A protein surface that mixes oily side chains with charged ones poses a double problem: a binder must cover the hydrocarbon closely without stripping water from a charge and leaving it unpaired. The site considered here, on an RNA-binding protein from Bacteroidota, was such a surface, largely helical, with methionine and leucine lying among lysine and glutamate. The binder was a nanobody, whose three variable loops are called CDR1, CDR2 and CDR3.

Target sequence: MRRSKGQPIGEVIKELLKNYDITSKFNEAHIITSWDKLMGPSVTKYTVKIEVEKRILFVKLSNAALKQELSYARQKIKKMLNDEVGEEVLLDVRIY

Starting nanobody: EVQLVESGGGLVQAGGSLRLSCVASGIDLGESFLAWYRQPPGNERDWVATIFSSIPFAADSVKGRFTVSRDNAKNTLYLQMNSLEPEDTATYYCWDLDNRIWGQGTLVTVSS

Predicted structure:
Amino acid sequence: MRRSKGQPIGEVIKELLKNYDITSKFNEAHIITSWDKLMGPSVTKYTVKIEVEKRILFVKLSNAALKQELSYARQKIKKMLNDEVGEEVLLDVRIY
Amino acid sequence: EVQLVESGGGLVQAGGSLRLSCVASGIDLGESFLAWYRQPPGNERDWVATIFSSIPFAADSVKGRFTVSRDNAKNTLYLQMNSLEPEDTATYYCWDLDNRIWGQGTLVTVSS
């Protein structure tokens, strides 16, 4: 059996990876924008840093009581954010 | 049918107090994150206060005067409003962050 000849498999793979990367970055940005929308001023007032890395949302909070409250609700927060985007972008949420 | 129904609004003089209630039906408030918002006449809805599990947070404009609390046995969210000012005049809405459901609102009018 021979491999496909005349078919630029490397170009097809590069195009698929580009489309995946663009979609992933869009979804991650959508998650971050949704943080403000869904959680509201009560949380965003204390949000120092928020980022998505390797499908994990990292949120740094400046209020210890809020940090404790939200840390117990990590799975709920994950579900709320993924539901807003419409797909499972996040695998985990970390509050620190 | 799932709904949140606010009550306790009315006309009150400046310096007075009111206690608003928000009763849920068709859902259990349970561990929901719950908030009060208000819409002054001709303006956008503004955040008033939120209660997560047990710890309340309030907007600076009402801090020390308004207290949010909940009674899960009664499936009810409360807002105790003290030292009311004319600027507090608005329709007050309860909001369930988890289920993304608004109440119908209750009008509070504070006269001078």
């Amino acid at each position: 059996m021979r491999r496909s000849k005349g078919q630029p498999i490397g170009e097809v793979i590069k195009e698929l990876l580009k489309n995946y990367d663009i979609t992933s970055k869009f979804n991650e940005a959508h998650i971050i924008t949704s943080w403000d929308k869904l959680m509201g001023p009560s949380v965003t007032k204390y949000t120092v840093k928020i980022e998505v890395e390797k499908r994990i949302l990292f949120v740094k909070l400046s209020n210890a009581a809020l940090k404790q409250e939200l840390s117990y609700a990590r799975q709920k927060i994950k579900k709320m954010l993924n539901d807003e985007v419409g797909e499972e972008v996040l695998l985990d949420v970390r509050i620190y | 049918e799932v709904q949140l129904v606010e009550s306790g609004g009315g006309l009150v003089q400046a310096g007075g107090s009111l206690r608003l209630s928000c009763v849920a039906s068709g859902i259990d408030l349970g561990e929901s994150f719950l908030a009060w918002y208000r819409q002054p006449p001709g303006n956008e809805r503004d955040w008033v206060a939120t209660i997560f599990s047990s710890i309340p947070f309030a907007a600076d404009s009402v801090k020390g005067r308004f207290t949010v609390s909940r009674d899960n046995a009664k499936n009810t969210l409360y807002l105790q409003m003290n030292s009311l000012e004319p600027e507090d005049t608005a329709t007050y809405y309860c909001w369930d962050l988890d289920n993304r459901i608004w109440g119908q609102g209750t009008l509070v009018t504070v006269s001078s």

Residues are numbered sequentially along each chain, not by an antibody convention. Every structure and binding outcome described here was computed, and none was measured. Each design applied its swaps, always in the nanobody, to the best design so far, initially the starting sequence.

The first design was T50V/A58W/D98S. In CDR2, T50 had hydrogen-bonded to the target's S42 and A58 had grazed its K45, while D98 in CDR3 had formed a salt bridge with its K76. The variant behaved in the prediction as a severely compromised binder, with no reliable placement on the target. Losing a hydroxyl, losing a charge or adding bulk could each have been responsible.

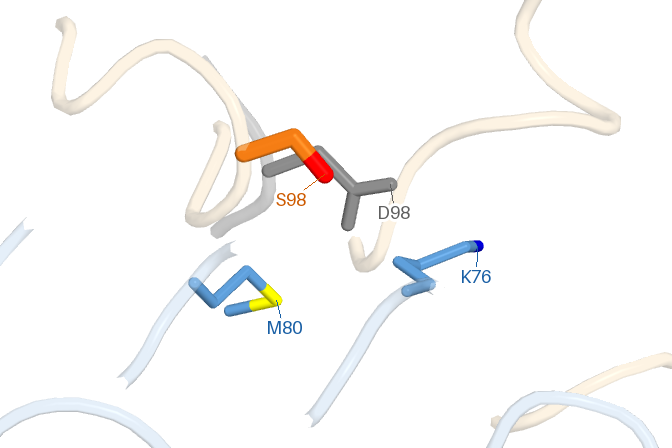
D98S laid onto the starting pose near the target's K76 and M80, with the old side chain gray, the new one orange and target residues blue. Throughout, dashed lines are the polar contacts of just the one model drawn; a bond that most other predictions lack is treated as absent in the text.

In S32D/F33W/I55K, the CDR1 residue S32 had only brushed the target's K76, whereas F33 had rested against its M39, L70, A73 and K76. I55 in CDR2 had covered the target's A65 and E69. The predicted strength of binding shrank sharply. No trustworthy pose emerged, so the new charges could not be separated from the larger ring as causes.

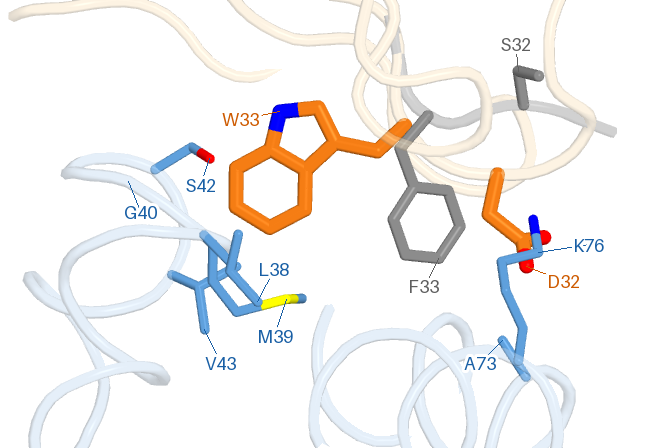
F33W and S32D laid onto the starting pose, near the target's M39, A73 and K76.

L97Y changed a CDR3 leucine that had lain against the target's M39. Its predicted affinity came out far behind that of the starting design, and its position on the target was uncertain. A rigid aromatic ring may have been hard to accommodate in this version of the interface.

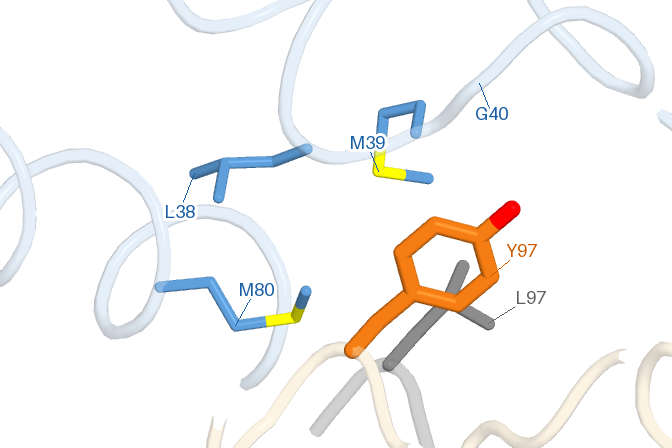
L97Y laid onto the starting pose beside the target's L38, M39 and G40.

T50D/R100K altered the partner of the target's S42 together with a CDR3 arginine. R100 had touched the target's L38, hydrogen-bonded to the backbone of M80 and paired with E84. Judged against the starting design, the swaps conferred greatly diminished predicted binding, with no dependable pose. Burying a carboxylate at position 50 could have been costly, although lysine also lacks arginine's broad hydrogen-bonding group.

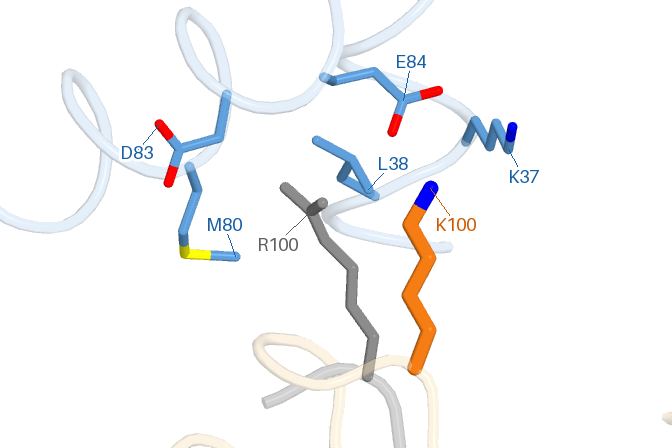
R100K laid onto the starting pose near the target's L38, M80 and E84.

S32E/I55R/R100H replaced the serine near the target's K76, the isoleucine on its A65 and E69, and the arginine reaching its E84. The variant was modelled as a much poorer binder and could not be placed with confidence. Arginine might have suited the small hydrophobic A65 poorly, and histidine is shorter than arginine and mostly uncharged, but neither effect was isolated.

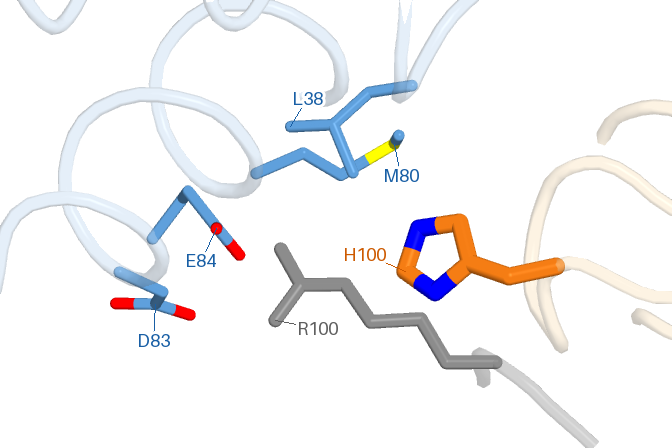
R100H with the target's L38, M80, D83 and E84.

T50K changed only the threonine bonded to the target's S42. The computed strength of binding fell steeply, and no convincing complex formed. A long, charged side chain probably could not fit where a compact, neutral one had sat.

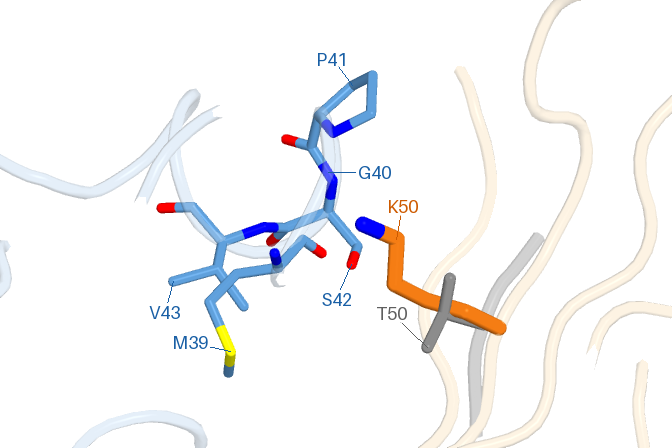
T50K laid onto the starting pose beside the target's P41, S42 and V43.

D98Y replaced the aspartate paired with the target's K76. The expected affinity came out well behind that of the starting design, again without a reliable pose. Tyrosine brings bulk and no negative charge, which suggested that this lysine was better served by a small acidic partner.

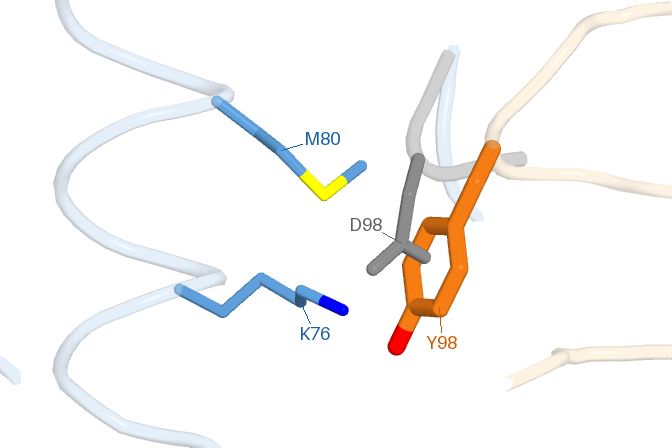
D98Y near the target's K76 and M80.

F33W/S54R/L97Y spanned all three loops. F33 had occupied the target's patch around M39 and L70, S54 had hydrogen-bonded to its E69 through both side chain and backbone, and L97 had touched its M39. Judged against the starting design, the combination conferred improved predicted binding and became the best design so far.

W33 kept the phenylalanine's contacts and reached the target's I77, R54 formed a salt bridge with E69, and Y97 covered the target's M39 and G40. The nanobody's S53 lost its backbone bond to E69. Wider coverage of hydrophobic surface plausibly helped, yet F33W had appeared in an unsuccessful combination and L97Y had fared badly alone. The swaps evidently depended on their context, and none could take sole credit.

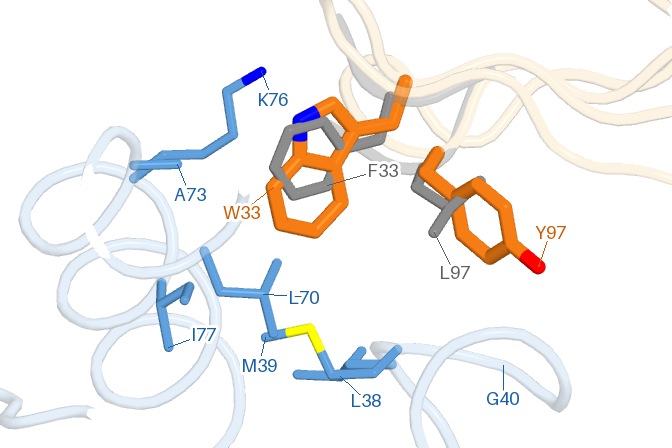
F33W and L97Y against the target's M39, G40, L70 and I77.

S53P/I55L was built on that design, in which S53 had hydrogen-bonded to the target's E69, and I55 had covered A65 and E69 while bonding to the latter through its backbone. The variant behaved as an improved binder in the prediction, and both swaps were carried forward. L55 extended its contacts to the target's L66, while P53 scarcely met E69. The nanobody's F57 shifted from the target's A65 toward S42, and T50 lost its bond to that serine. A stiffer loop and a better-fitting leucine may have outweighed the lost hydrogen bonds.

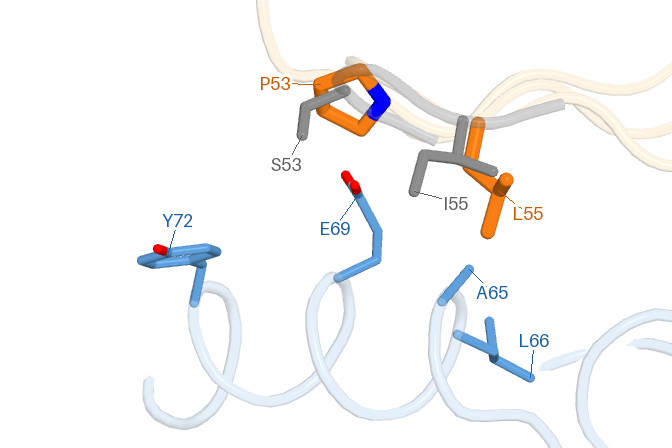
I55L and S53P near the target's A65, L66 and E69.

In T50I/F57Y, the threonine had by now only grazed the target's S42, while F57 had leaned on its S42, Y46 and L66. The predicted strength of binding shrank greatly. I50 hardly reached the target's V43, and Y57 lay on V43, Y46 and L66. Farther away, the nanobody's Y97 left the target's M39 and G40 for L38 and M80, suggesting that the added bulk in CDR2 had disturbed the wider fit.

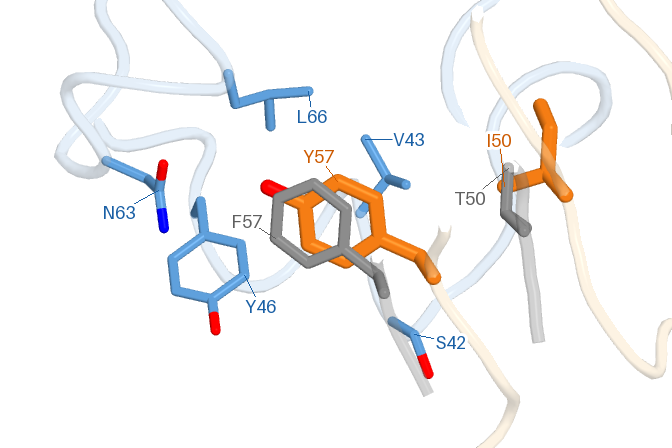
F57Y and T50I among the target's S42, V43, Y46 and L66.

F57V alone removed the ring that had touched the target's S42, Y46 and L66. Its predicted affinity, set against the best design so far, came out ahead, and the swap was kept. V57 touched only the target's S42, but T50 regained its hydrogen bond to that serine and the nanobody's F52 also settled against it. The smaller side chain apparently let its neighbors sit better, so giving up contacts at one position could benefit the whole.

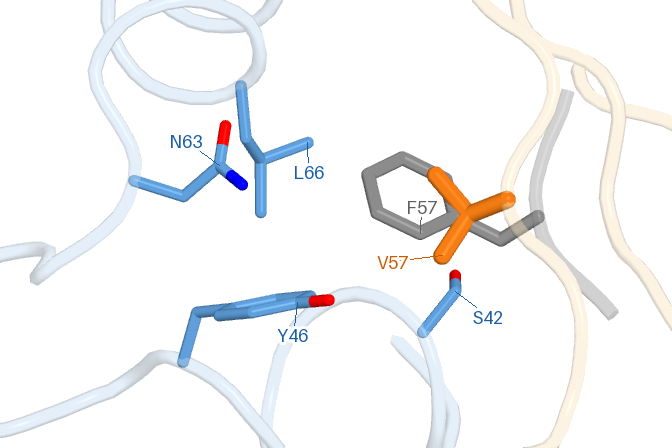
F57V with the target's S42, Y46 and L66.

R100K was then made by itself, on an arginine that now only skimmed the target's K37 and L38. Judged against the best design so far, it conferred essentially no change in predicted binding and was not adopted. K100 likewise just brushed the target's L38. With the earlier salt bridge already gone, there was probably little to lose.

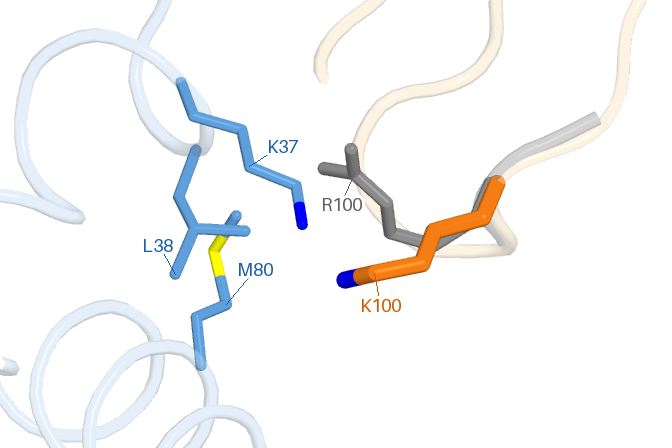
R100K near the target's K37, L38 and M80.

S32E/F52Y/R54Y combined a peripheral swap near the target's K76 with two in CDR2. F52 had nestled among the target's S42, V43, L66, E69 and L70, and R54 had paired with its E69 and lain along Y72. The variant was predicted to be a compromised binder. E32 remained marginal, and Y54 kept the backbone bond and packing but not the salt bridge. Y52 gained a hydrogen bond to the target's S42 while losing V43 and L70, perhaps a poor exchange in so hydrophobic a spot, though the swaps were not separated.

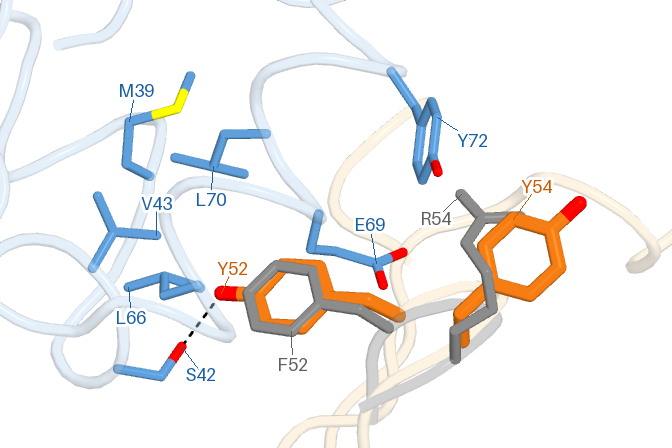
F52Y and R54Y with the target's S42, V43, E69, L70 and Y72.

T50I/V57A/D98G changed two residues that had met the target's S42 and the one paired with its K76. The modelled strength of binding dropped sharply. I50 barely reached the target, A57 and G98 held no steady contact, and Y97 slipped off the target's M39 and G40. New contacts elsewhere, including a bond from W33 to the target's E69, apparently could not make up for weakening both regions.

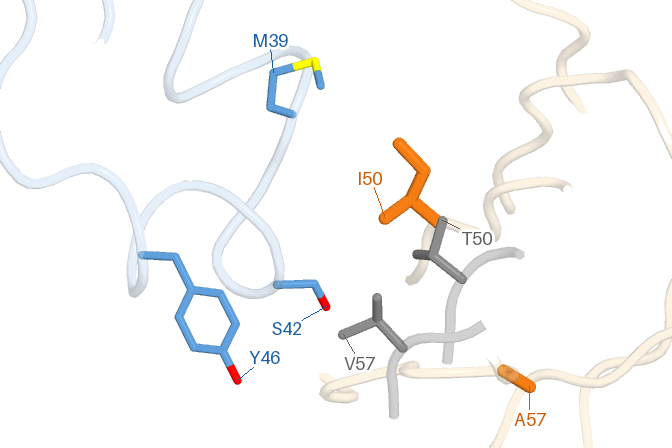
T50I and V57A near the target's M39, S42 and Y46.

P53G replaced a proline that had hardly touched the target's E69. Its predicted affinity came out far behind that of the best design so far. Glycine made just as little contact, but the neighboring R54 lost its backbone bond, packing and salt bridge to E69. Proline restricts the backbone and glycine frees it, so this position probably mattered through the shape of the loop.

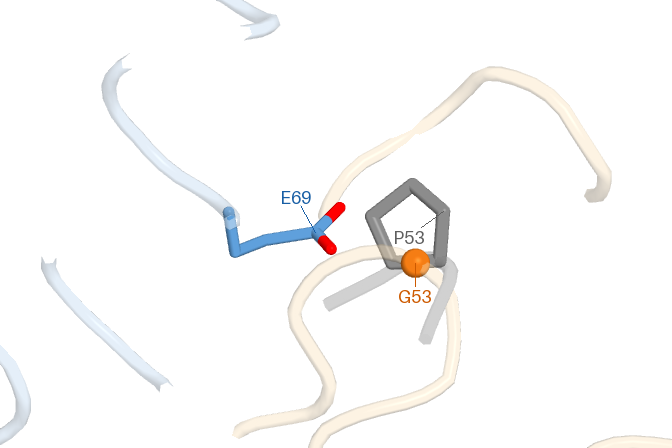
P53G beside the target's E69.

In T50V/L55M, the threonine had bonded to the target's S42 and the leucine had covered its A65, L66 and E69. The pair conferred much weaker predicted binding than the best design so far. V50 made no lasting contact, M55 lost E69, and F52 came away from the target's S42. Valine resembles threonine in shape but lacks its hydroxyl, a plausible cause, although the more flexible methionine may have contributed.

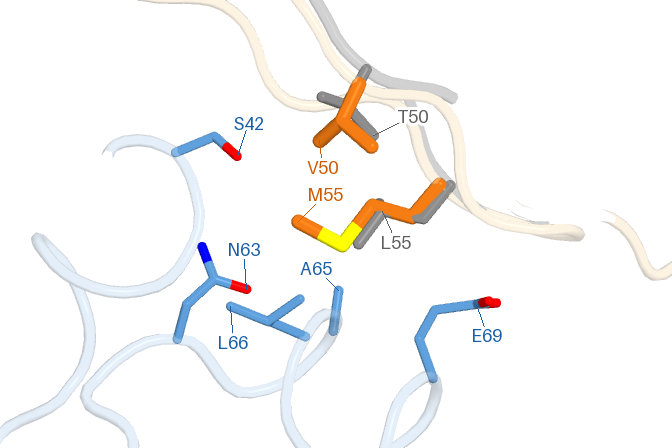
L55M and T50V with the target's S42, A65, L66 and E69.

T50N put another polar residue in place of the threonine bonded to the target's S42. The variant behaved in the model as a badly compromised binder. N50 preserved both the hydrogen bond and the packing, and the only contact lost was between the nanobody's F52 and the target's L70. The contacts hardly explained so large a fall, but a hydrogen bond at position 50 was evidently not enough.

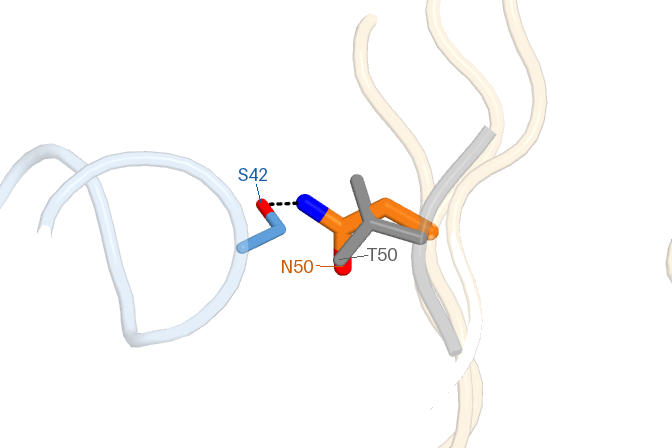
T50N beside the target's S42.

T50L/L55W enlarged both the partner of the target's S42 and the leucine over its A65, L66 and E69. The expected strength of binding shrank severely. W55 additionally reached the target's N63, but L50 only grazed its M39 and V43. The framework residue W47 left the target's P41, F52 left S42, and Y97 moved from M39 toward M80. The larger side chains seemed to have displaced the binder.

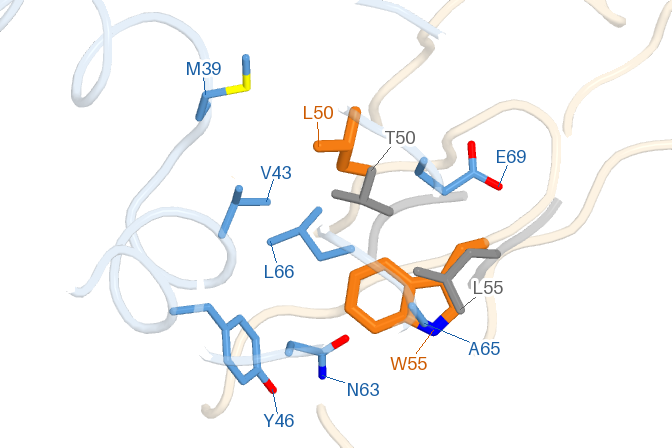
L55W and T50L near the target's M39, V43, N63 and L66.

R54T shortened the arginine that had lain on the target's E69 and Y72, engaging E69 through a salt bridge and a backbone bond. Its predicted affinity came out about even with that of the best design so far, which was retained. T54 kept the backbone bond and made its own hydrogen bond to E69. A neutral donor could apparently stand in for the charge.

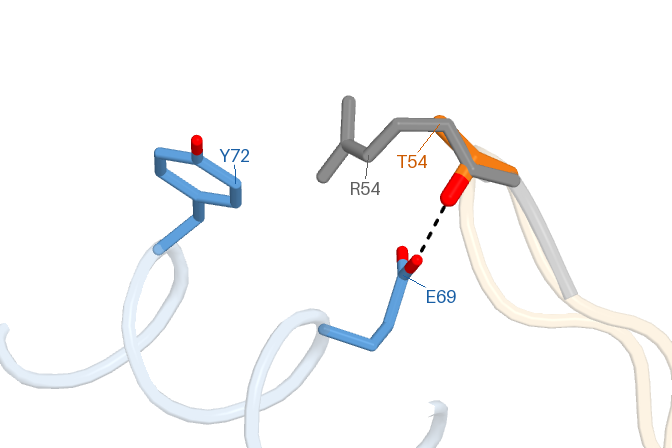
R54T with the target's E69 and Y72.

The best design overall was therefore F33W/S53P/S54R/I55L/F57V/L97Y. It was predicted to bind far better than the starting nanobody, with a confidently modelled interface.

Final nanobody: EVQLVESGGGLVQAGGSLRLSCVASGIDLGESWLAWYRQPPGNERDWVATIFPRLPVAADSVKGRFTVSRDNAKNTLYLQMNSLEPEDTATYYCWDYDNRIWGQGTLVTVSS

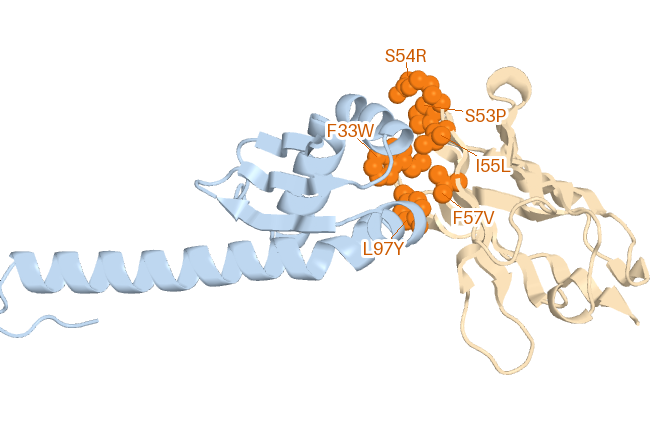
The whole final complex, with the target pale blue, the binder pale orange and the side chains that differ from the start shown as orange spheres.

The predictions favored a hydrophobic center on the binder: W33 over the target's M39, L70, A73 and I77, F52 against its V43, L66 and L70, Y97 over its M39 and G40, and L55 on its A65 and L66. W33 and Y97 were favored only when introduced together with R54. Around the target's S42, the preference was for compact residues, namely threonine at binder position 50 and valine at 57, with the framework's W47 alongside.

Polar partners completed the modelled interface. The binder's D98 and the backbone of E31 met the target's K76, and the framework's D60 paired with its K45. Position 54 engaged the target's E69, with arginine and threonine serving about equally, probably held in place by P53. Position 100 accepted either arginine or lysine. The predictions argued against replacing T50, which went badly in every design that did so, and against losing the acid at 98, putting glycine at 53 or crowding 57 with an aromatic ring.